Designing a nanobody against a Clostridium DUF1657 protein

The starting design is a nanobody that sits against the helices of its target, a DUF1657 domain-containing protein from Clostridium. All structures and outcomes here are computed predictions, plausible but not verified by experiment.

Target sequence: MNCYEAMKRMLEIDSKMLELGKLLANAKTVDDKARYEASIDTLELEFIKLKHQLQFTELNTNNPLNL

Starting design: EVQLVESGGGVVQPGGSLRLSCAASGFTLSNYAMYWYRQAAGIERELIASILISGSTKYVKSVKGRFTISRDNSENTMYLQMNSLRAEDTGLYYCAKEDYSDDWFSSPDLLPDLYWGQGTLVTVSS

Predicted structure:
């Protein structure tokens, strides 16, 4: 996955987490609450993974010979 | 490939106990929220327990205090300990994983589809 694709994915994740947060606040069933909370947690993990990927790519580009 | 294999189902009397296992392969179980669902005859599958990535657990009211979800990361296996079983607990028990895809990230859908195991049958009969 290239940097553009990673950033695009992070924006999509952020948008979904925002909407899931609104749904969680108004959820009426335990099933819905559990699914919304779990999806937010999983999306947060994916977001962090992509952020680390971008940080690693930036470090390698800025200091590729790290000697 | 991703696989979920449930085991540990059987026939037990009311008040008995069972421990279900969900062996996962093709992914690291602790990186995902995981679920137990059950399906009684003639009704839709219902969520009964979840374990979040943090290890935090949640239960529906009908099983809270009787069932315990857990995981063993070294065995890549999730468990459901079921105590004080009742006739109404009879059904197929499924473990489930959220199924992320590139199509889902780009879609308007806020929840991914679930990847299901094949199920293990629990029968509670007097």
């Amino acid at each position: 996955m290239n940097c553009y694709e990673a950033m695009k994915r992070m924006l999509e994740i952020d948008s979904k987490m925002l909407e899931l947060g609104k749904l969680l606040a108004n959820a009426k069933t335990v099933d819905d609450k559990a699914r919304y909370e779990a999806s937010i947690d999983t999306l947060e993990l994916e977001f962090i993974k992509l952020k680390h990927q971008l940080q690693f790519t930036e470090l390698n580009t800025n200091n590729p010979l790290n000697l | 490939e991703v696989q979920l294999v449930e085991s540990g189902g059987g026939v037990v009397q009311p008040g008995g106990s069972l421990r279900l296992s969900c062996a996962a392969s093709g992914f690291t179980l602790s990186n995902y929220a995981m679920y137990w669902y059950r399906q009684a005859a003639g009704i839709e599958r219902e969520l009964i327990a979840s374990i979040l990535i943090s290890g935090s657990t949640k239960y529906v009211k009908s099983v809270k205090g009787r069932f315990t979800i857990s995981r063993d990361n070294s065995e890549n296996t999730m468990y459901l300990q079921m105590n004080s079983l009742r006739a109404e607990d009879t059904g197929l028990y499924y473990c489930a994983k959220e199924d992320y895809s590139d199509d889902w990230f780009s879609s308007p859908d806020l929840l991914p589809d679930l990847y299901w195991g094949q199920g293990t049958l629990v029968t509670v009969s007097s």

Numbering is sequential along each chain, and residues belong to the binder unless marked as the target's. CDR1 and CDR2 lie along target A38, T42 and L45, while the framework meets target V30 and D31. The long CDR3 reaches from target R35 across to target R9, K16 and L23. Each trial is compared with the baseline, the best design up to that point.

Trial 1. L111 rests against target R35 and Y36, the P112 backbone hydrogen-bonds to that arginine, and L114 leans on it. Should you prioritize L111→M + P112→Y + L114→H? Result: No; predicted binding falls sharply, and the starting design stays. The variant cannot be placed reliably on the target. Disturbing so much around target R35 may be the cause, though no single mutation can be blamed.

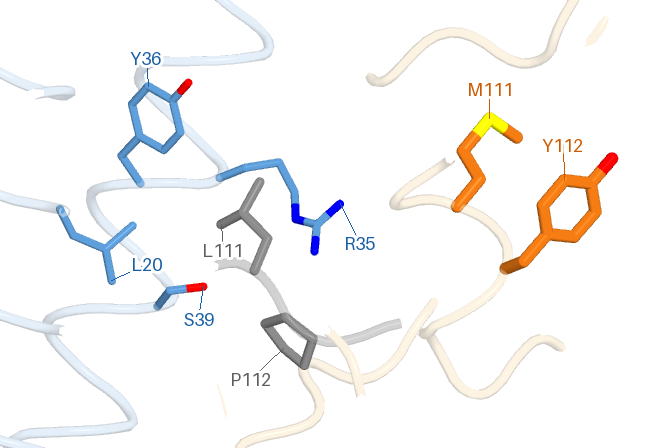
L111→M + P112→Y laid onto the baseline pose near target R35 and Y36, with old side chains gray, new ones orange and target residues blue. Here and below, any dashes link polar atoms that lie close in one sampled model; the description keeps to bonds found in a majority of the models.

Trial 2. S56, in CDR2, has no lasting contact with the target. If you try S56→R, what outcome do you anticipate? Result: A predicted improvement, and R56 joins the baseline. The arginine makes no lasting contact either. Elsewhere, Y37 meets target D31, W104 shifts its packing from target K16 to target S39, and E98 loses its hydrogen bond to target T42. These changes do not clearly explain the gain.

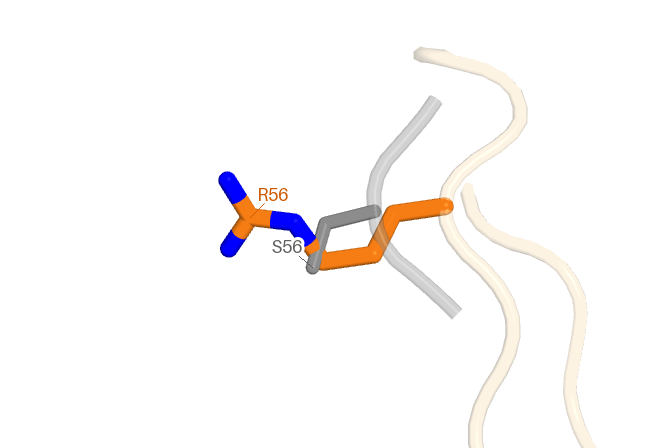
S56→R, with no target residue near enough to draw.

Trial 3. Y35 lies against target R35, Y100 packs with and hydrogen-bonds to target T42, and S106 grazes target R9 and E12. In which direction does Y35→I + Y100→R + S106→T push binding? Result: Steeply downward in the prediction, so the baseline holds. No dependable pose emerges. Losing both aromatic rings from the middle of the interface is a plausible cause.

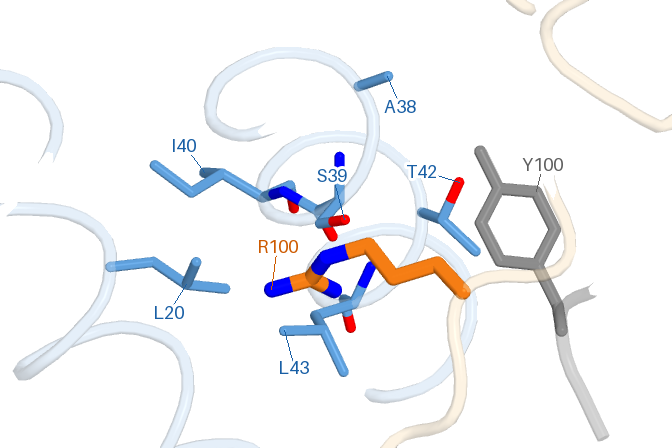
Y100→R laid onto the baseline pose near target S39, T42 and L43.

Trial 4. W104 touches target S39 and L43 and makes a backbone hydrogen bond to target K16. F105 covers target R9, I13, L43 and E46, while L111 meets target R35 and Y36. Is W104→I + F105→D + L111→Q worth prioritizing? Result: No; computed binding falls, and the variant is dropped. Its placement is uncertain. Putting polar groups where nonpolar ones pack probably carries a cost.

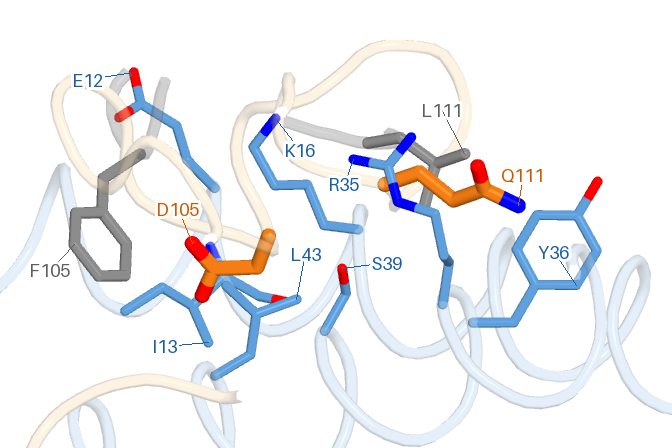
F105→D + L111→Q laid onto the baseline pose near target I13, R35, Y36 and L43.

Trial 5. L52, in CDR2, sits on target A38, and L114, in CDR3, on target R35. What would you expect from L52→N + L114→E? Result: A predicted decline, leaving the baseline unchanged. The binder takes a different pose, with neither new residue in sustained contact. The leucines may supply nonpolar packing that these polar replacements cannot.

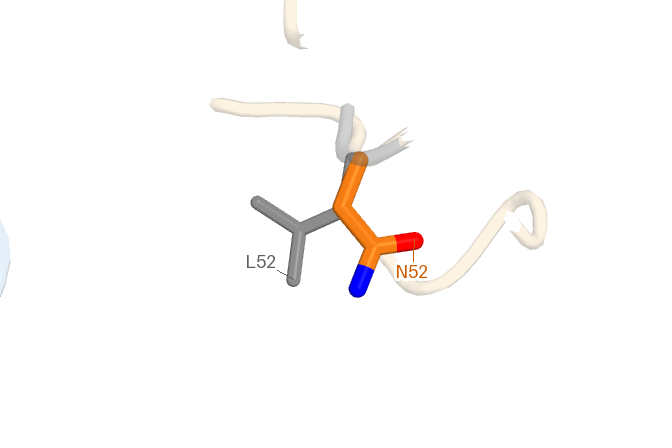
L52→N, with the old binder laid onto the new pose and no target residue close enough to show.

Trial 6. Y35, in CDR1, leans on target R35, and S106, in CDR3, brushes target R9 and E12. Which way does Y35→Q + S106→H move binding? Result: Downward, as modelled, and neither mutation is kept. The pose is too uncertain to interpret. Glutamine may be a poor substitute for a flat ring beside arginine, but the histidine could also contribute.

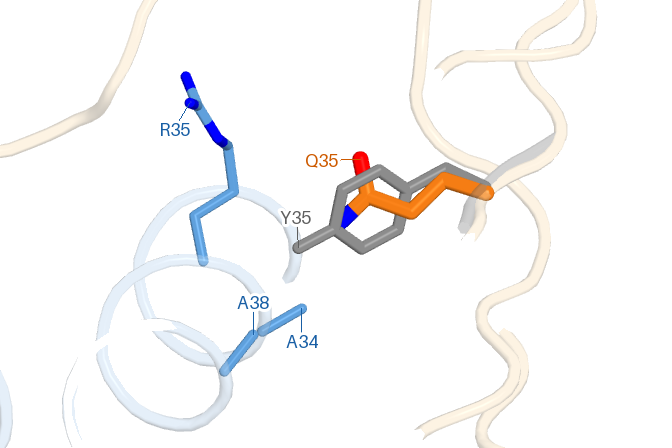
Y35→Q laid onto the baseline pose beside target A34, R35 and A38.

Trial 7. A33, in CDR1, only just reaches target A38. In CDR3, L110 spreads over target K16, E19, L20 and L23, and D113 grazes target R35. Should A33→P + L110→P + D113→P be a priority? Result: Yes; predicted binding rises, and all three prolines enter the baseline. P33 nestles against target A38 and T42, P110 retains only target L23, and P113 stays peripheral. The Y100 hydrogen bond moves from target T42 to target S39. Proline restricts the backbone and may hold the loops in a suitable shape, although this trial cannot divide the credit.

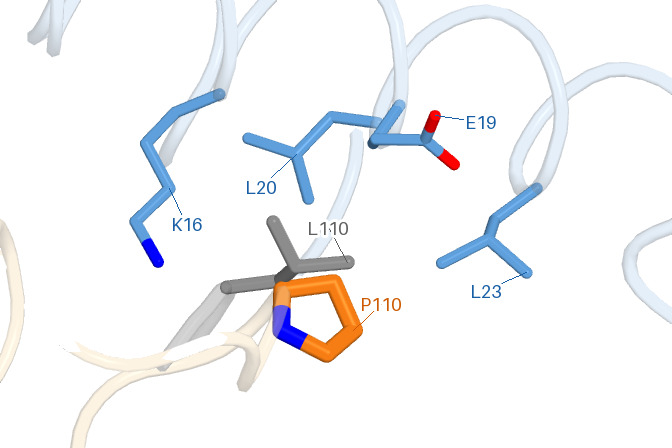
L110→P beside target K16, E19, L20 and L23.

Trial 8. P33 contacts target A38 and T42, I53 contacts target T42 and L45, and L111 contacts target R35 and Y36. What outcome do you anticipate for P33→V + I53→H + L111→Y? Result: A large predicted decline, so the baseline stands. There is no trustworthy pose to inspect. Reshaping several nonpolar contacts at once may spoil the fit along the helix.

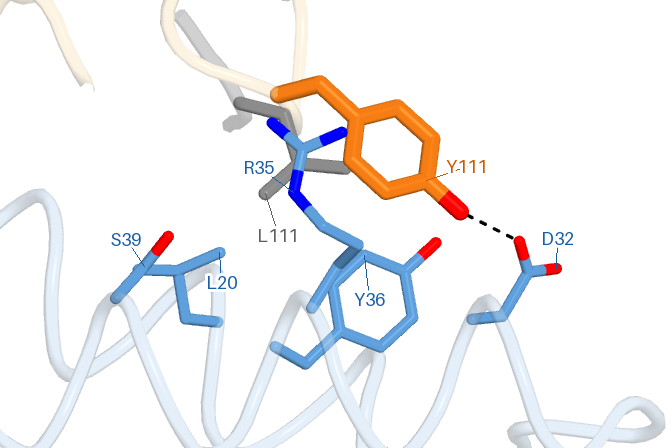
L111→Y among target L20, D32, R35 and Y36.

Trial 9. P33 rests on target A38 and T42, I53 rests on target T42 and L45, and P113 skims target R35. In which direction does P33→L + I53→Y + P113→T push binding? Result: Far downward in the prediction, and the variant is discarded. L33 keeps target A38. Y53 keeps the isoleucine's partners, reaches target K49 and hydrogen-bonds to the backbone of target E46. The added contacts do not account for the fall, which may reflect looser loops without the prolines.

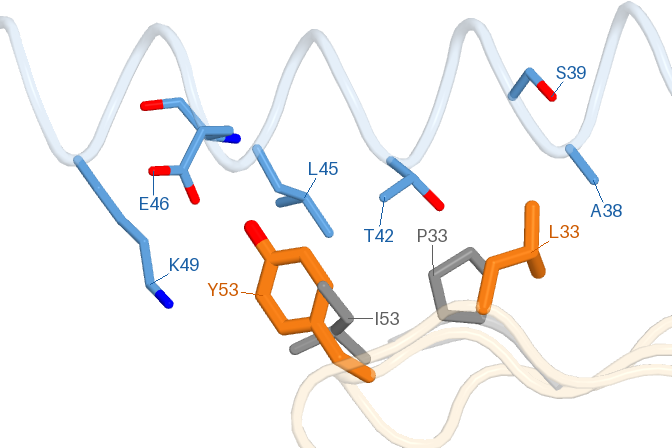
I53→Y + P33→L near target A38, T42, L45, E46 and K49, with the old binder laid onto the new pose.

Trial 10. The P33 ring sits against target A38 and T42. Should you prioritize the reversion P33→A alone? Result: No; computed binding falls, and proline stays. Alanine holds no steady contact, and D109 loses its backbone hydrogen bond to target K16. This isolates a contribution from P33, probably through its compact packing, its rigidity or both.

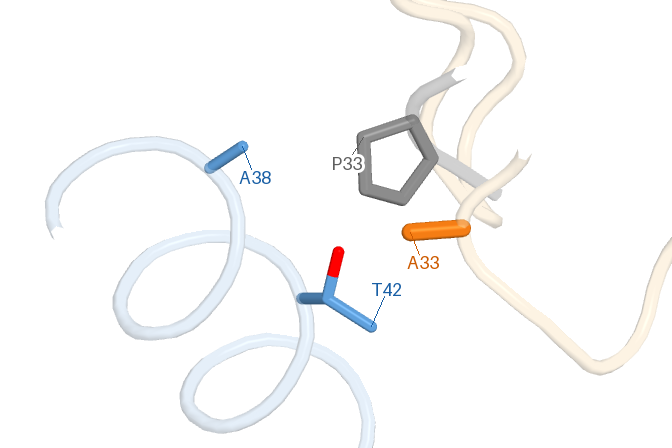
P33→A beside target A38 and T42.

Trial 11. P33 touches target A38 and T42, while Y100 lies over target S39 and T42 and hydrogen-bonds to the serine. What do you expect if you try P33→F + Y100→L? Result: A modelled decline, and the baseline remains. F33 reaches target A38, D41 and L45, and L100 meets target E46. E98 gains hydrogen bonds, but Y35, L47 and L52 lose packing contacts. The bulky phenylalanine may displace its neighbours, though the loss of tyrosine could matter too.

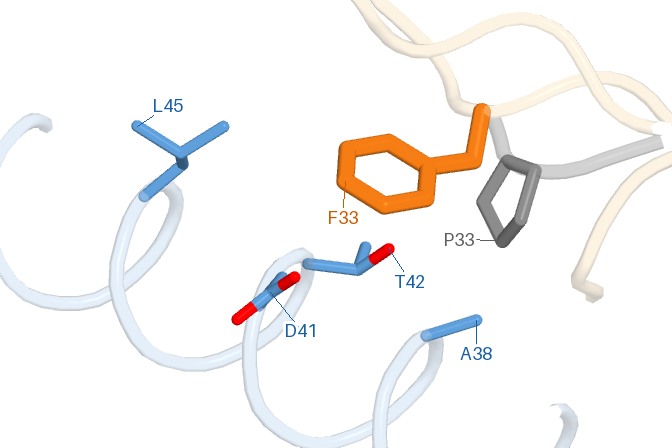
P33→F near target A38, D41, T42 and L45.

Trial 12. L52 covers target A38, and S106 lightly touches target E12. Where does L52→P + S106→K send binding? Result: Sharply downward, as predicted for this pair, so neither is kept. P52 loses hold of the target, and K106 forms no salt bridge with target E12. Y100 also loses contact with target S39. Proline here may both remove useful packing and distort CDR2.

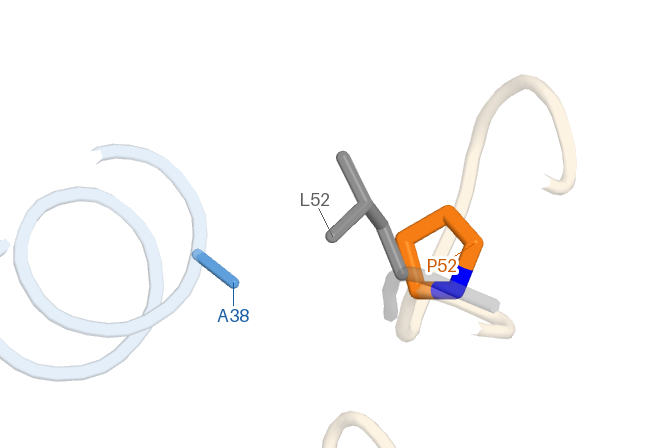
L52→P beside target A38.

Trial 13. P33 meets target A38 and T42, the D109 backbone hydrogen-bonds to target K16, and P113 brushes target R35. Does P33→A + D109→R + P113→D deserve priority? Result: No; predicted binding falls, and the baseline is retained. A33 touches target A38 and makes a backbone hydrogen bond to target T42, R109 preserves the bond to target K16, and D113 has no stable contact. Since alanine does reach the target here, lost loop stiffness is a possible reason, as is positive charge near target K16.

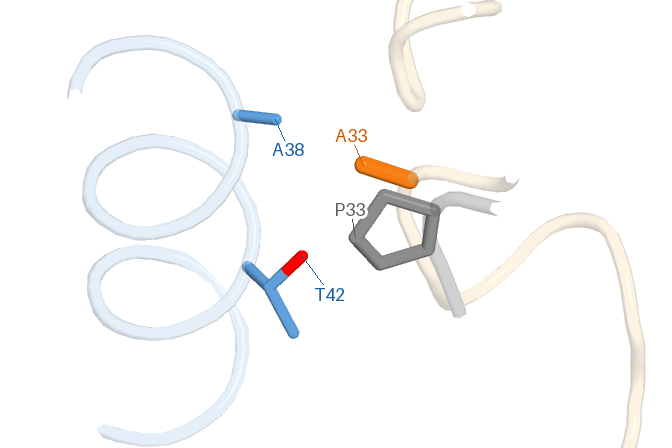
P33→A with target A38 and T42.

Trial 14. In CDR3, S101 has no regular partner, and F105 lies against target R9, E12, I13 and L43. What outcome would you anticipate from S101→D + F105→L? Result: A computed improvement, and both mutations join the baseline. D101 has no regular partner either, while L105 fits against target R9, E12, K16 and L43. L52 gains target D41, L111 gains target L20, and the P110 backbone bonds to target K16, although D102 loses its salt bridge to target R9. The smaller leucine may let the loop settle, but its effect cannot be separated from the aspartate's.

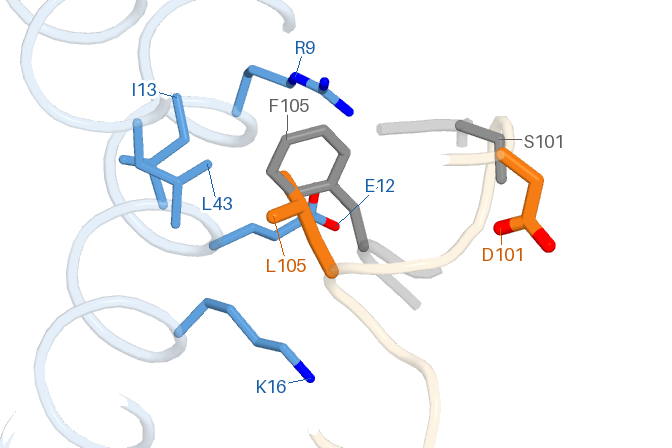
F105→L + S101→D with target R9, E12, I13, K16 and L43.

Trial 15. L52 touches target A38 and D41, Y100 engages target S39 and T42, and the P112 backbone hydrogen-bonds to target R35. In which direction does L52→F + Y100→T + P112→Q push binding? Result: Strongly downward in the prediction, and none is carried forward. The binder finds no convincing placement. Crowding at position 52, a gap at 100 and a looser CDR3 are all possible causes.

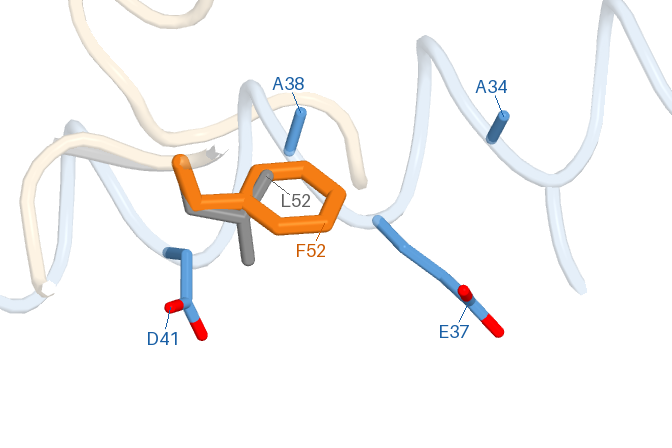
L52→F laid onto the baseline pose near target A34, E37, A38 and D41.

Trial 16. In the present baseline, P33 rests on target A38. Should you prioritize P33→A in this setting? Result: No; modelled binding falls steeply, and P33 remains. Alanine scarcely reaches target A38. Over in CDR3, P110 loses its backbone bond to target K16 and L111 leaves target L20, which suggests that P33 helps seat more than its own loop.

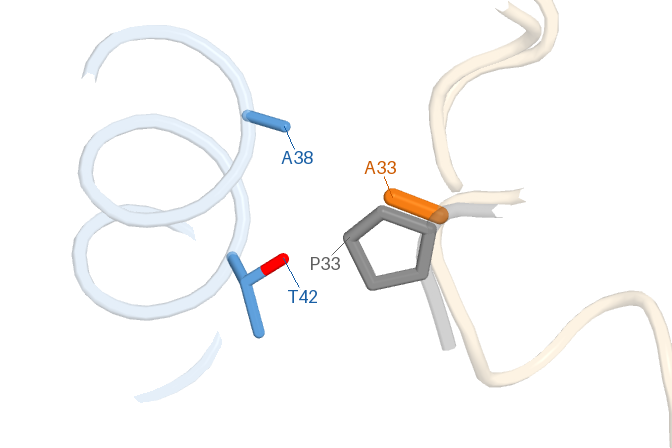
P33→A next to target A38 and T42.

Trial 17. In CDR2, S50 grazes target A34, I53 lies on target T42 and L45, and S54 has no persistent contact. What would you expect of S50→I + I53→Q + S54→N? Result: A large predicted decline, leaving the baseline as it is. No reliable pose is available to explain it. Added bulk at position 50 or a polar group beside target L45 could be responsible.

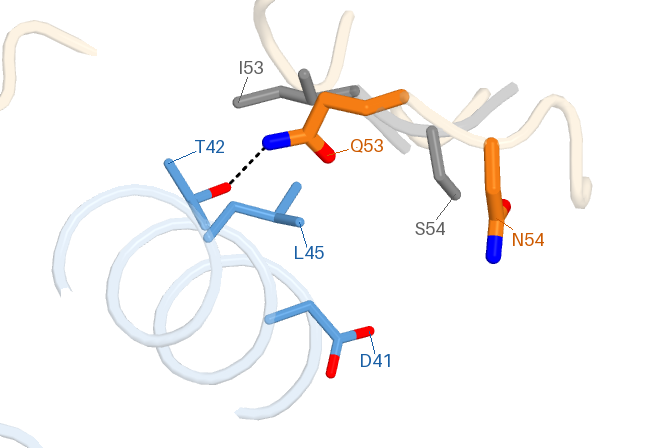
I53→Q + S54→N near target D41, T42 and L45.

Trial 18. W104 lies against target K16, S39 and L43, with a backbone hydrogen bond to the lysine. Which way does W104→L move binding? Result: Downward, as computed, so tryptophan stays. Leucine touches target S39, T42 and L43 but lets go of target K16, as do the backbones of D109 and P110. A new salt bridge from D103 to target R9 apparently does not compensate. The broad indole ring probably helps arrange CDR3 around the lysine.

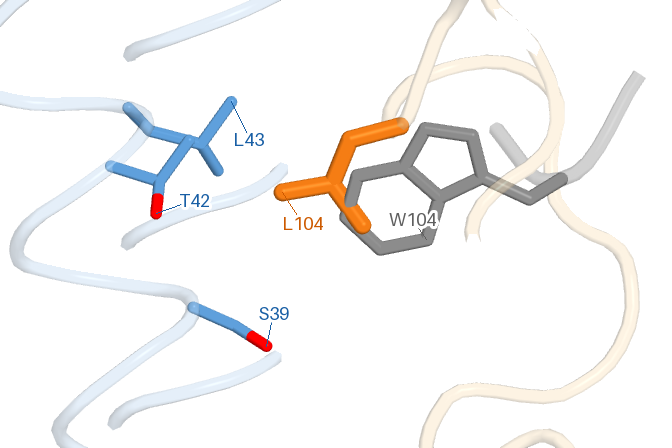
W104→L near target S39, T42 and L43, with the old binder laid onto the new pose.

Trial 19. L111 is tucked among target L20, R35 and Y36. Is L111→D one to prioritize? Result: No; predicted binding falls greatly, and leucine is kept. Of those partners, aspartate retains only target R35, and it sits near the negatively charged target D32. P110 also loses its bond to target K16. Lost nonpolar packing and charge repulsion likely outweigh any attraction to the arginine.

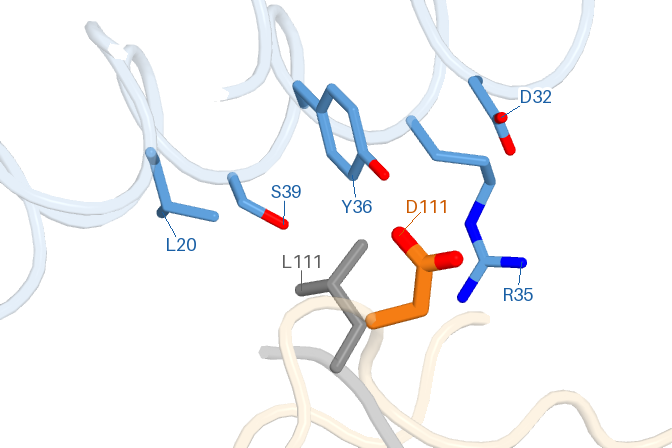
L111→D among target L20, D32, R35 and Y36.

The best design overall comes from trial 14 and carries A33→P + S56→R + S101→D + F105→L + L110→P + D113→P. It is predicted to bind far better than the starting design, with moderate confidence in the modelled interface.

Final design: EVQLVESGGGVVQPGGSLRLSCAASGFTLSNYPMYWYRQAAGIERELIASILISGRTKYVKSVKGRFTISRDNSENTMYLQMNSLRAEDTGLYYCAKEDYDDDWLSSPDPLPPLYWGQGTLVTVSS

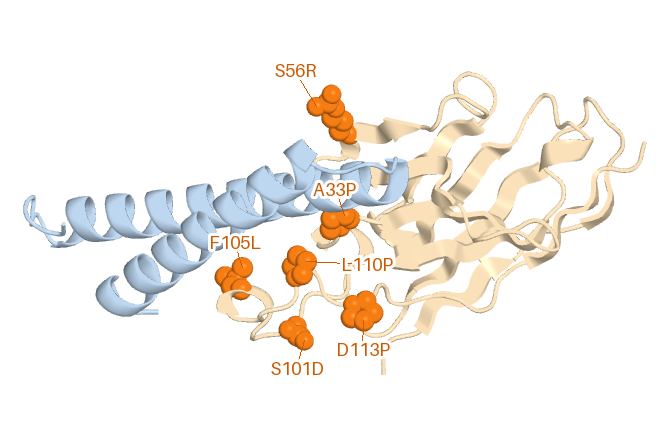
The whole final complex, with the target pale blue, the binder pale orange and the side chains that differ from the start as orange spheres.

Against this target, the predictions favor well-fitted nonpolar side chains on loops that hold their shape. Single mutations give the clearest support for three choices: proline over alanine at 33 against target A38, tryptophan over leucine at 104 between target K16 and L43, and leucine over aspartate at 111 beside target L20, R35 and Y36.

Combined mutations give less direct support for keeping the aliphatic L52, I53 and L114, the aromatic Y35 and Y100, and P112. D101 and L105 are favored as a pair, and P110 and P113 alongside P33, while R56 helps for no evident reason. The modelled interface also includes salt bridges from K58 to target E37 and from E98 to target R35, neither probed by mutation, and CDR3 backbone hydrogen bonds to target K16 and R35.

The predictions argue against replacing P33, shrinking W104, putting polar groups at the nonpolar contacts or placing negative charge near target D32. They also caution against adding bulk just to reach more of the target, since variants that do so at positions 33 and 53 fare worse.